User: The target is a RelE/ParE family toxin from a type II toxin-antitoxin system, or possibly one domain of it, and the binder is a nanobody.

Target: MAKITIKPQALSQFDEIVKSVIEFTGFETSGIRLQSDIFDKIEQIAFMPLSGRAREDGTRETFVRRYRIVYDYDRQADEVIILAIIHSSRLYPRL

Starting nanobody: QVQLVESGGGVVQPGRSLRLSCAASGSTYPYSITGWYRQAPGKQRELVASIDIVRGTINYADSVKGRFTISRDNSKNTMYLQMNSLKPEDTAVYYCYAAPPSSRYIVEGEENEYWGQGTQVTVSS

Folding the sequences together gives this model.
Amino acid sequence: MAKITIKPQALSQFDEIVKSVIEFTGFETSGIRLQSDIFDKIEQIAFMPLSGRAREDGTRETFVRRYRIVYDYDRQADEVIILAIIHSSRLYPRL
Amino acid sequence: QVQLVESGGGVVQPGRSLRLSCAASGSTYPYSITGWYRQAPGKQRELVASIDIVRGTINYADSVKGRFTISRDNSKNTMYLQMNSLKPEDTAVYYCYAAPPSSRYIVEGEENEYWGQGTQVTVSS
Repeated sequence: MAKITIKPQALSQFDEIVKSVIEFTGFETSGIRLQSDIFDKIEQIAFMPLSGRAREDGTRETFVRRYRIVYDYDRQADEVIILAIIHSSRLYPRL
Repeated sequence: QVQLVESGGGVVQPGRSLRLSCAASGSTYPYSITGWYRQAPGKQRELVASIDIVRGTINYADSVKGRFTISRDNSKNTMYLQMNSLKPEDTAVYYCYAAPPSSRYIVEGEENEYWGQGTQVTVSS
């Protein structure tokens, strides 16, 4: 399985998504379930780095729930680089 | 960044109990593995107990099974170690820690693991 590098922007976005879900639902367990689903998707990416949809800028994307994970894959290092975790309706990079 | 603050250490007699606390703050994703290590003088730091806060998996060192219990208050982002039936060999500095689910995870600009400053537990006969 590939190594997983998480960029600071993606970390911040994920933290804000989890906080928003907890605030919206009123339940910590909703945040924990979301974290679990996102971890599972990232592990799937690490197992099959080319499984995500190729984008024109050379990055890849895949989806978990209503969220898009944008990533890059460095074949020489066998490394998945998580660039963004954003709502699926948002563009990457933001316009 | 994750900040970890331990409390609850002290000096107790054998057979008594202590409860350690670890309050976490800051950005905690992907640091879903949390728990306690201890280090006795002249020894290497060893795992005592861990919990995966996302999957709920709990692990204990064999030397503490049945005596120590790890738990977490999700609403306070605080982890506890209940230490019962304390023995002199439990004397150590206890550190709480937070880590990613595996060594495959690298958080750019962050530490691979975060540690508290430690709290002394002394079990004197």

Where is the binding site?

Advisor: It spans the target's N-terminal strand, around I4 and I6, and a helical face including F14, D15, F39 and E43. Numbering runs sequentially along each chain, without an antibody scheme. All structures and outcomes here are computed, so real binding may differ.

User: Each trial mutates the parent sequence, the best nanobody so far. What happens to binding with S32→Q+V54→R?

Advisor: It likely goes down. In the parent, S32 of CDR1 touches target F39, while V54 of CDR2 rests against target Q35, S36 and F39. The variant cannot be placed reliably. Longer polar side chains may crowd this surface, but their effects cannot be separated.

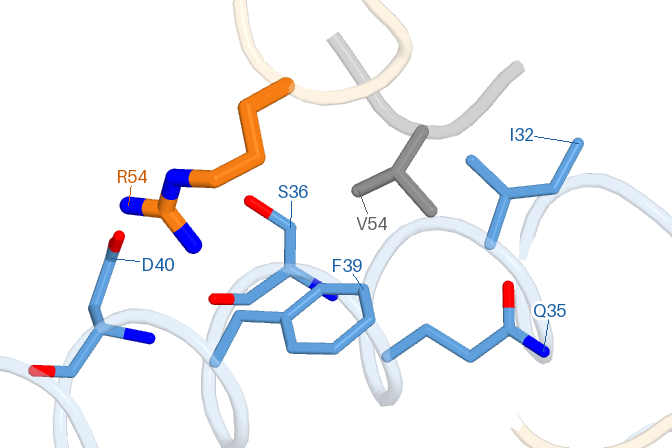
V54→R, laid onto the parent's pose near target Q35, S36 and F39, with the old side chain gray, the new one orange and target residues blue. These views use one predicted model apiece and draw its polar contacts as dashes; some don't hold up in repeat predictions, and the text doesn't count them.

User: Does P30→R hold the target more firmly than the parent sequence does?

Advisor: No, less firmly, by prediction. P30 of CDR1 lies against target I6 and F39, and arginine leaves the pose uncertain. A charge probably suits this hydrophobic patch poorly.

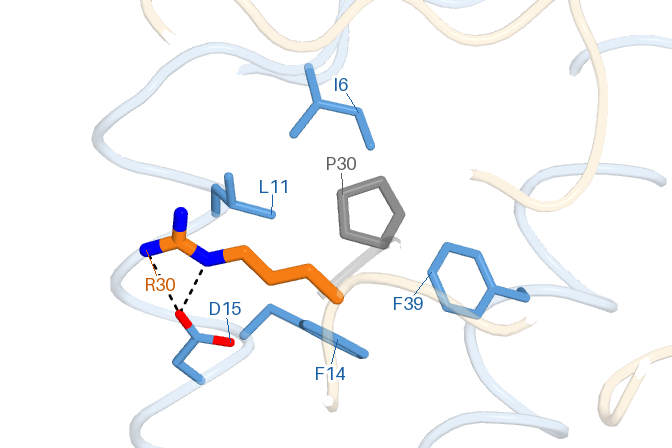
P30→R beside target I6, L11, F14 and F39.

User: True or false: T28→R costs some binding.

Advisor: False; it is predicted to gain binding and becomes the parent sequence. T28 only grazes target D15, whereas R28 makes a backbone hydrogen bond to it, and binder S27 loses its own bond there. Binder Y29 moves from target I6 and L11 to D15 and V18, so the gain may reflect a resettled CDR1.

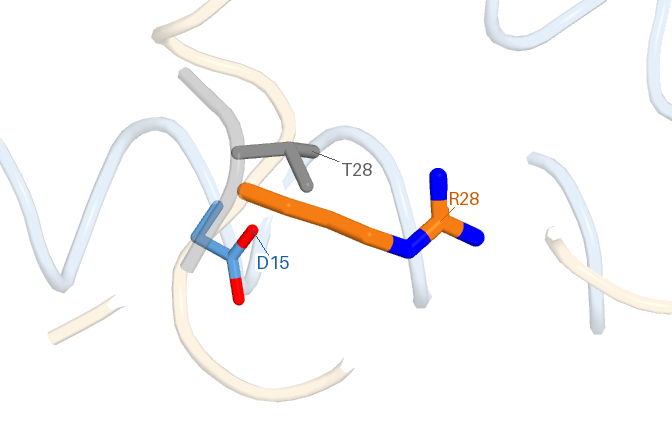
T28→R beside target D15.

User: What does T34→V+Y105→W do to binding?

Advisor: It likely goes up, and both mutations carry forward. Position 34 has no stable target contact either way. In CDR3, W105 keeps tyrosine's contacts with target I4, I6, F39 and I42 and its hydrogen bond to E43, and now also lies against E43. The larger ring may fill this site better, though neither mutation is tested alone.

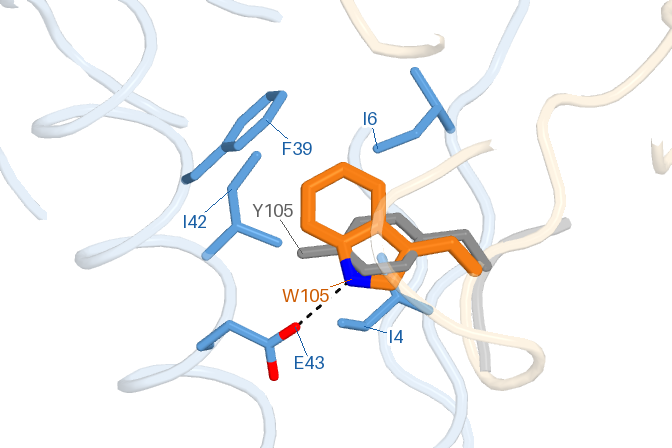
Y105→W among target I4, I6, F39, I42 and E43.

User: Is the hold any firmer with S32→Y+I106→S?

Advisor: No, it is expected to be far weaker. Y32 trades target F39 for a hydrogen bond and contact with Q35. S106 in CDR3 keeps the backbone pairing with target I4 and I6 and adds a bond to T5. However, binder Y29 loses its backbone bonds to target D15 and Q35, suggesting that CDR1 is disturbed. Either mutation could be responsible.

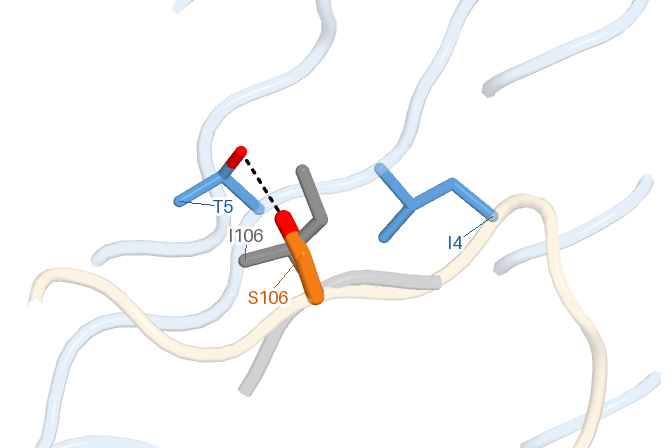
I106→S beside target I4 and T5.

User: True or false: P101→S weakens binding.

Advisor: True, the predicted loss is large. Both residues touch target F39, and the small shifts elsewhere do not explain it. Proline's rigidity may help shape CDR3.

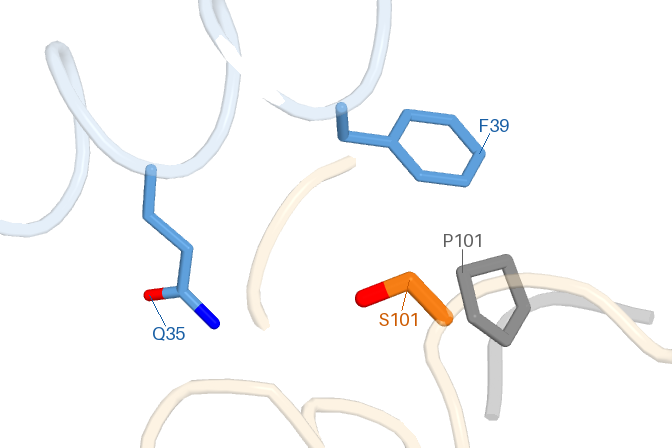
P101→S near target Q35 and F39.

User: How does binding respond to R28→T+Y29→G?

Advisor: It likely falls sharply. In the current parent, R28 touches target L11 and forms a salt bridge with D15; threonine manages neither. Y29 covers target F14, D15, V18, K19 and Q35, while glycine keeps only a backbone bond to D15. This trial cannot divide the loss between them.

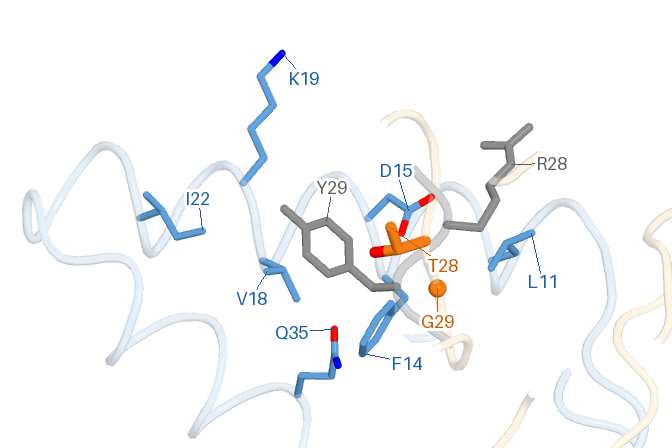
R28→T+Y29→G near target L11, F14, D15, V18, K19 and Q35.

User: Does R28→I give a firmer hold?

Advisor: No, a weaker one is predicted. Isoleucine makes a backbone bond to target D15 but gives up the salt bridge and the L11 contact, and binder Y29 leaves target F14. Arginine's reach and charge seem to suit this spot better than a short, branched side chain.

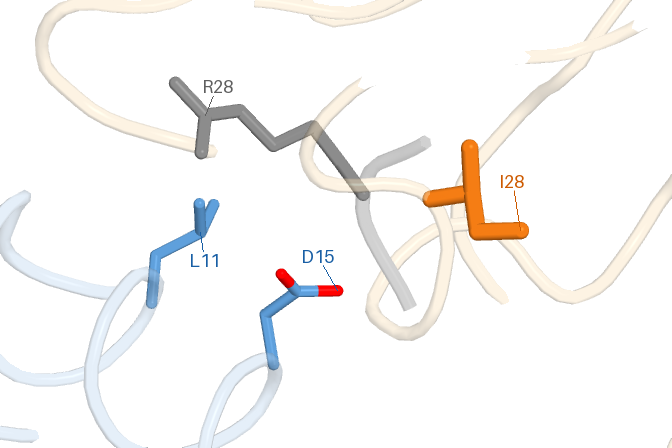
R28→I beside target L11 and D15.

User: True or false: P30→L sacrifices binding.

Advisor: False; modelled binding improves, making this the parent sequence. Proline at this stage touches target L11 and F14, whereas leucine reaches I6, F14 and F39. It probably links the hydrophobic surfaces of the strand and helices without the charge that arginine brings.

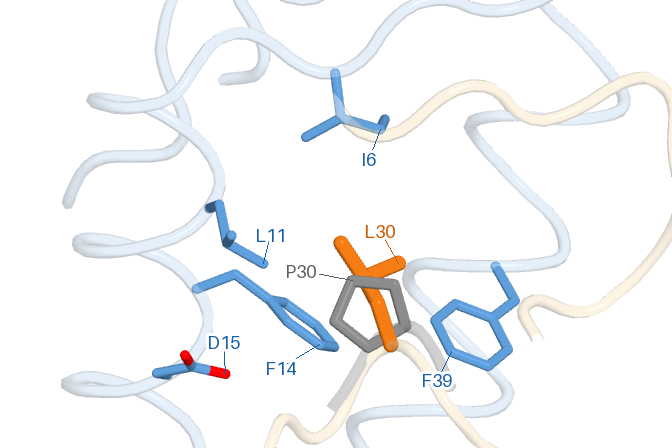
P30→L among target I6, L11, F14 and F39.

User: What happens to binding with S32→G?

Advisor: It likely goes down. Serine touches target F39, while glycine has no lasting contact. Removing the side chain may leave a gap or loosen the loop.

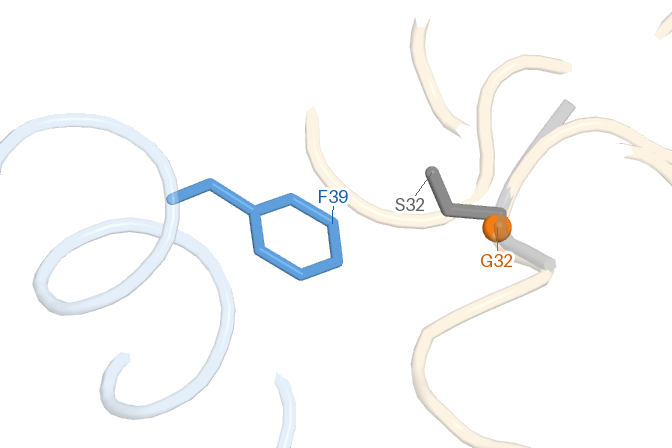
S32→G beside target F39.

User: Does S32→I tighten the hold?

Advisor: No, it is predicted to be about as firm, so serine stays. Isoleucine also touches target F39, while binder I53 loses contact with target I32. Extra hydrophobic bulk apparently brings no net benefit.

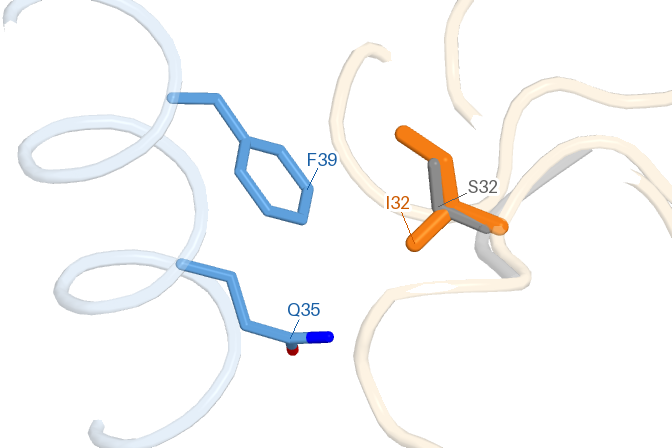
S32→I near target Q35 and F39.

User: True or false: Y29→G alone costs binding.

Advisor: True, a large loss is expected. Glycine gives up the packing against target F14, D15, V18, K19, I22 and Q35, plus the backbone bond to Q35. Binder R28 swings from target D15 toward E28 without making up the difference. This suggests Y29→G could account for much of the earlier paired loss.

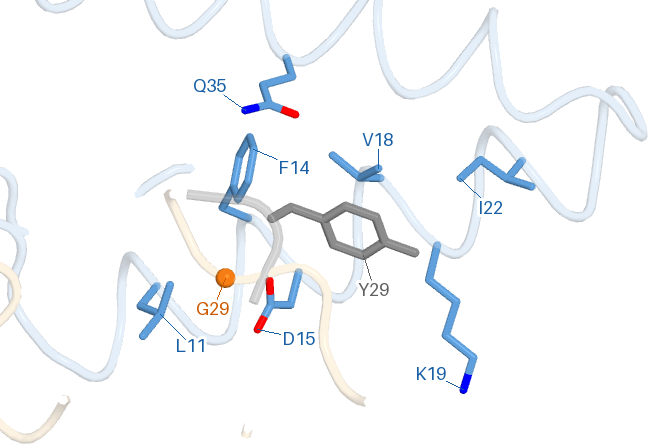
Y29→G near target F14, D15, V18, K19, I22 and Q35.

User: Where does binding go with Y29→R?

Advisor: It likely stays put, and tyrosine remains. Arginine keeps both backbone bonds and still lies against target F14, V18 and Q35. It loses the packing on D15, K19 and I22 but adds a salt bridge to E28 and another bond to Q35. Its long aliphatic stem seems able to stand in for a ring.

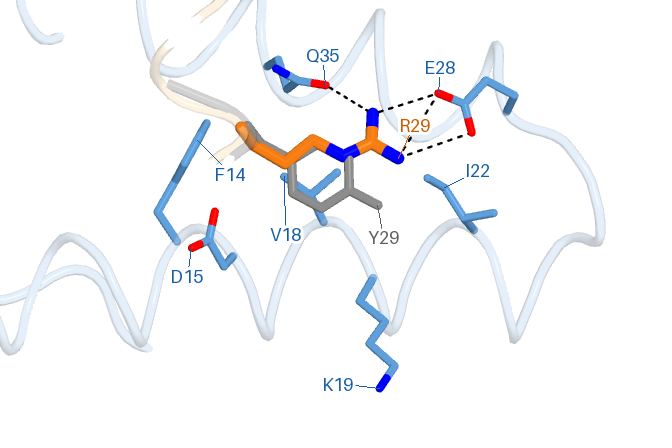
Y29→R near target F14, V18, E28 and Q35.

User: Is the target held more firmly with L30→I+W105→Y?

Advisor: No, about as firmly in the prediction, so the parent is unchanged. I30 keeps target F14 and F39 and swaps I6 for L11. Y105 keeps target I4, I6, I42 and the bond to E43, but loses its packing on F39 and E43. These conservative changes appear tolerated together, although one could offset the other.

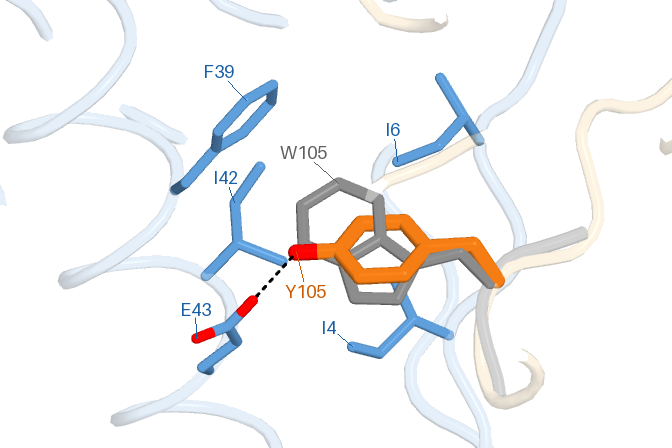
W105→Y among target I4, I6, F39, I42 and E43.

User: True or false: Y29→H gives up binding.

Advisor: False; predicted binding is about the same, and the parent keeps tyrosine. Histidine preserves both backbone bonds and all the packing except on target I22, and adds a hydrogen bond to D15. Binder R28 exchanges its salt bridge with target D15 for a backbone bond, so that bridge looks dispensable in this setting.

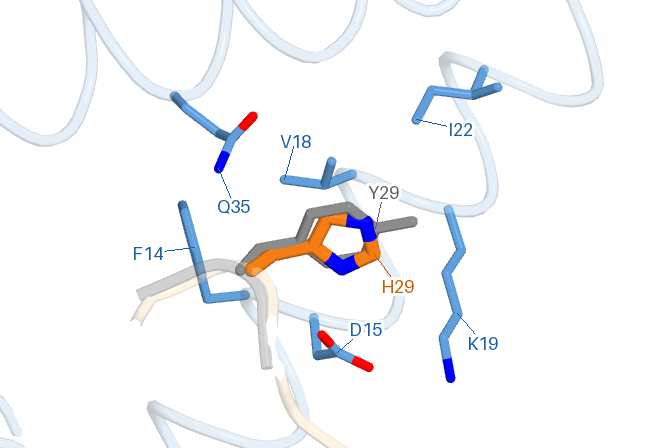
Y29→H near target F14, D15, V18, K19 and Q35.

User: What happens to binding with I53→P?

Advisor: It likely goes down. I53 of CDR2 rests on target I32, a contact proline lacks, and binder R55 loses its salt bridge to target D40. Proline may bend the loop unfavorably.

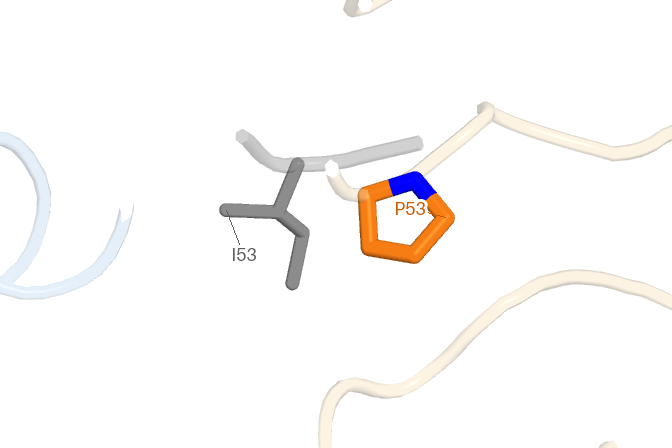
I53→P, with the old binder laid onto the new pose and no target residue close enough to be drawn.

User: Which design is best overall, and what does this target want?

Advisor: The best carries T28→R+P30→L+T34→V+Y105→W. It is predicted to bind far better than the start, with a confidently modelled interface.

Final nanobody: QVQLVESGGGVVQPGRSLRLSCAASGSRYLYSIVGWYRQAPGKQRELVASIDIVRGTINYADSVKGRFTISRDNSKNTMYLQMNSLKPEDTAVYYCYAAPPSSRWIVEGEENEYWGQGTQVTVSS

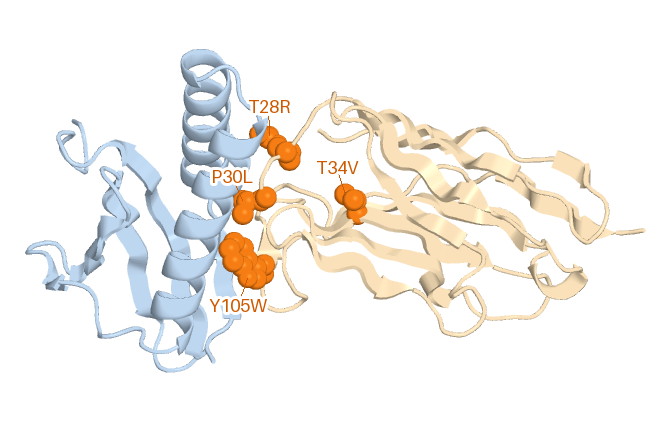
The final complex, with the target pale blue, the binder pale orange and side chains that differ from the start as orange spheres.

The predictions favor hydrophobic cover over target I6, F14 and F39, with leucine or perhaps isoleucine at binder 30 and a large aromatic at 105. Binder 29 needs a substantial side chain along target F14, V18 and Q35, and tyrosine, arginine and histidine all serve. Arginine is preferred at binder 28, beside target D15, while serine or isoleucine suits binder 32.

The best design also pairs the backbones of binder R104, I106 and E108 with the target strand, and forms salt bridges from binder R55, R72, R104 and E108 to target D40, E28, E43 and K7, respectively. Those bridges are not tested individually.

The predictions favor keeping binder P101 and I53, and avoiding glycine at 29 or 32, arginine at 30, and the pairs S32→Q+V54→R and S32→Y+I106→S.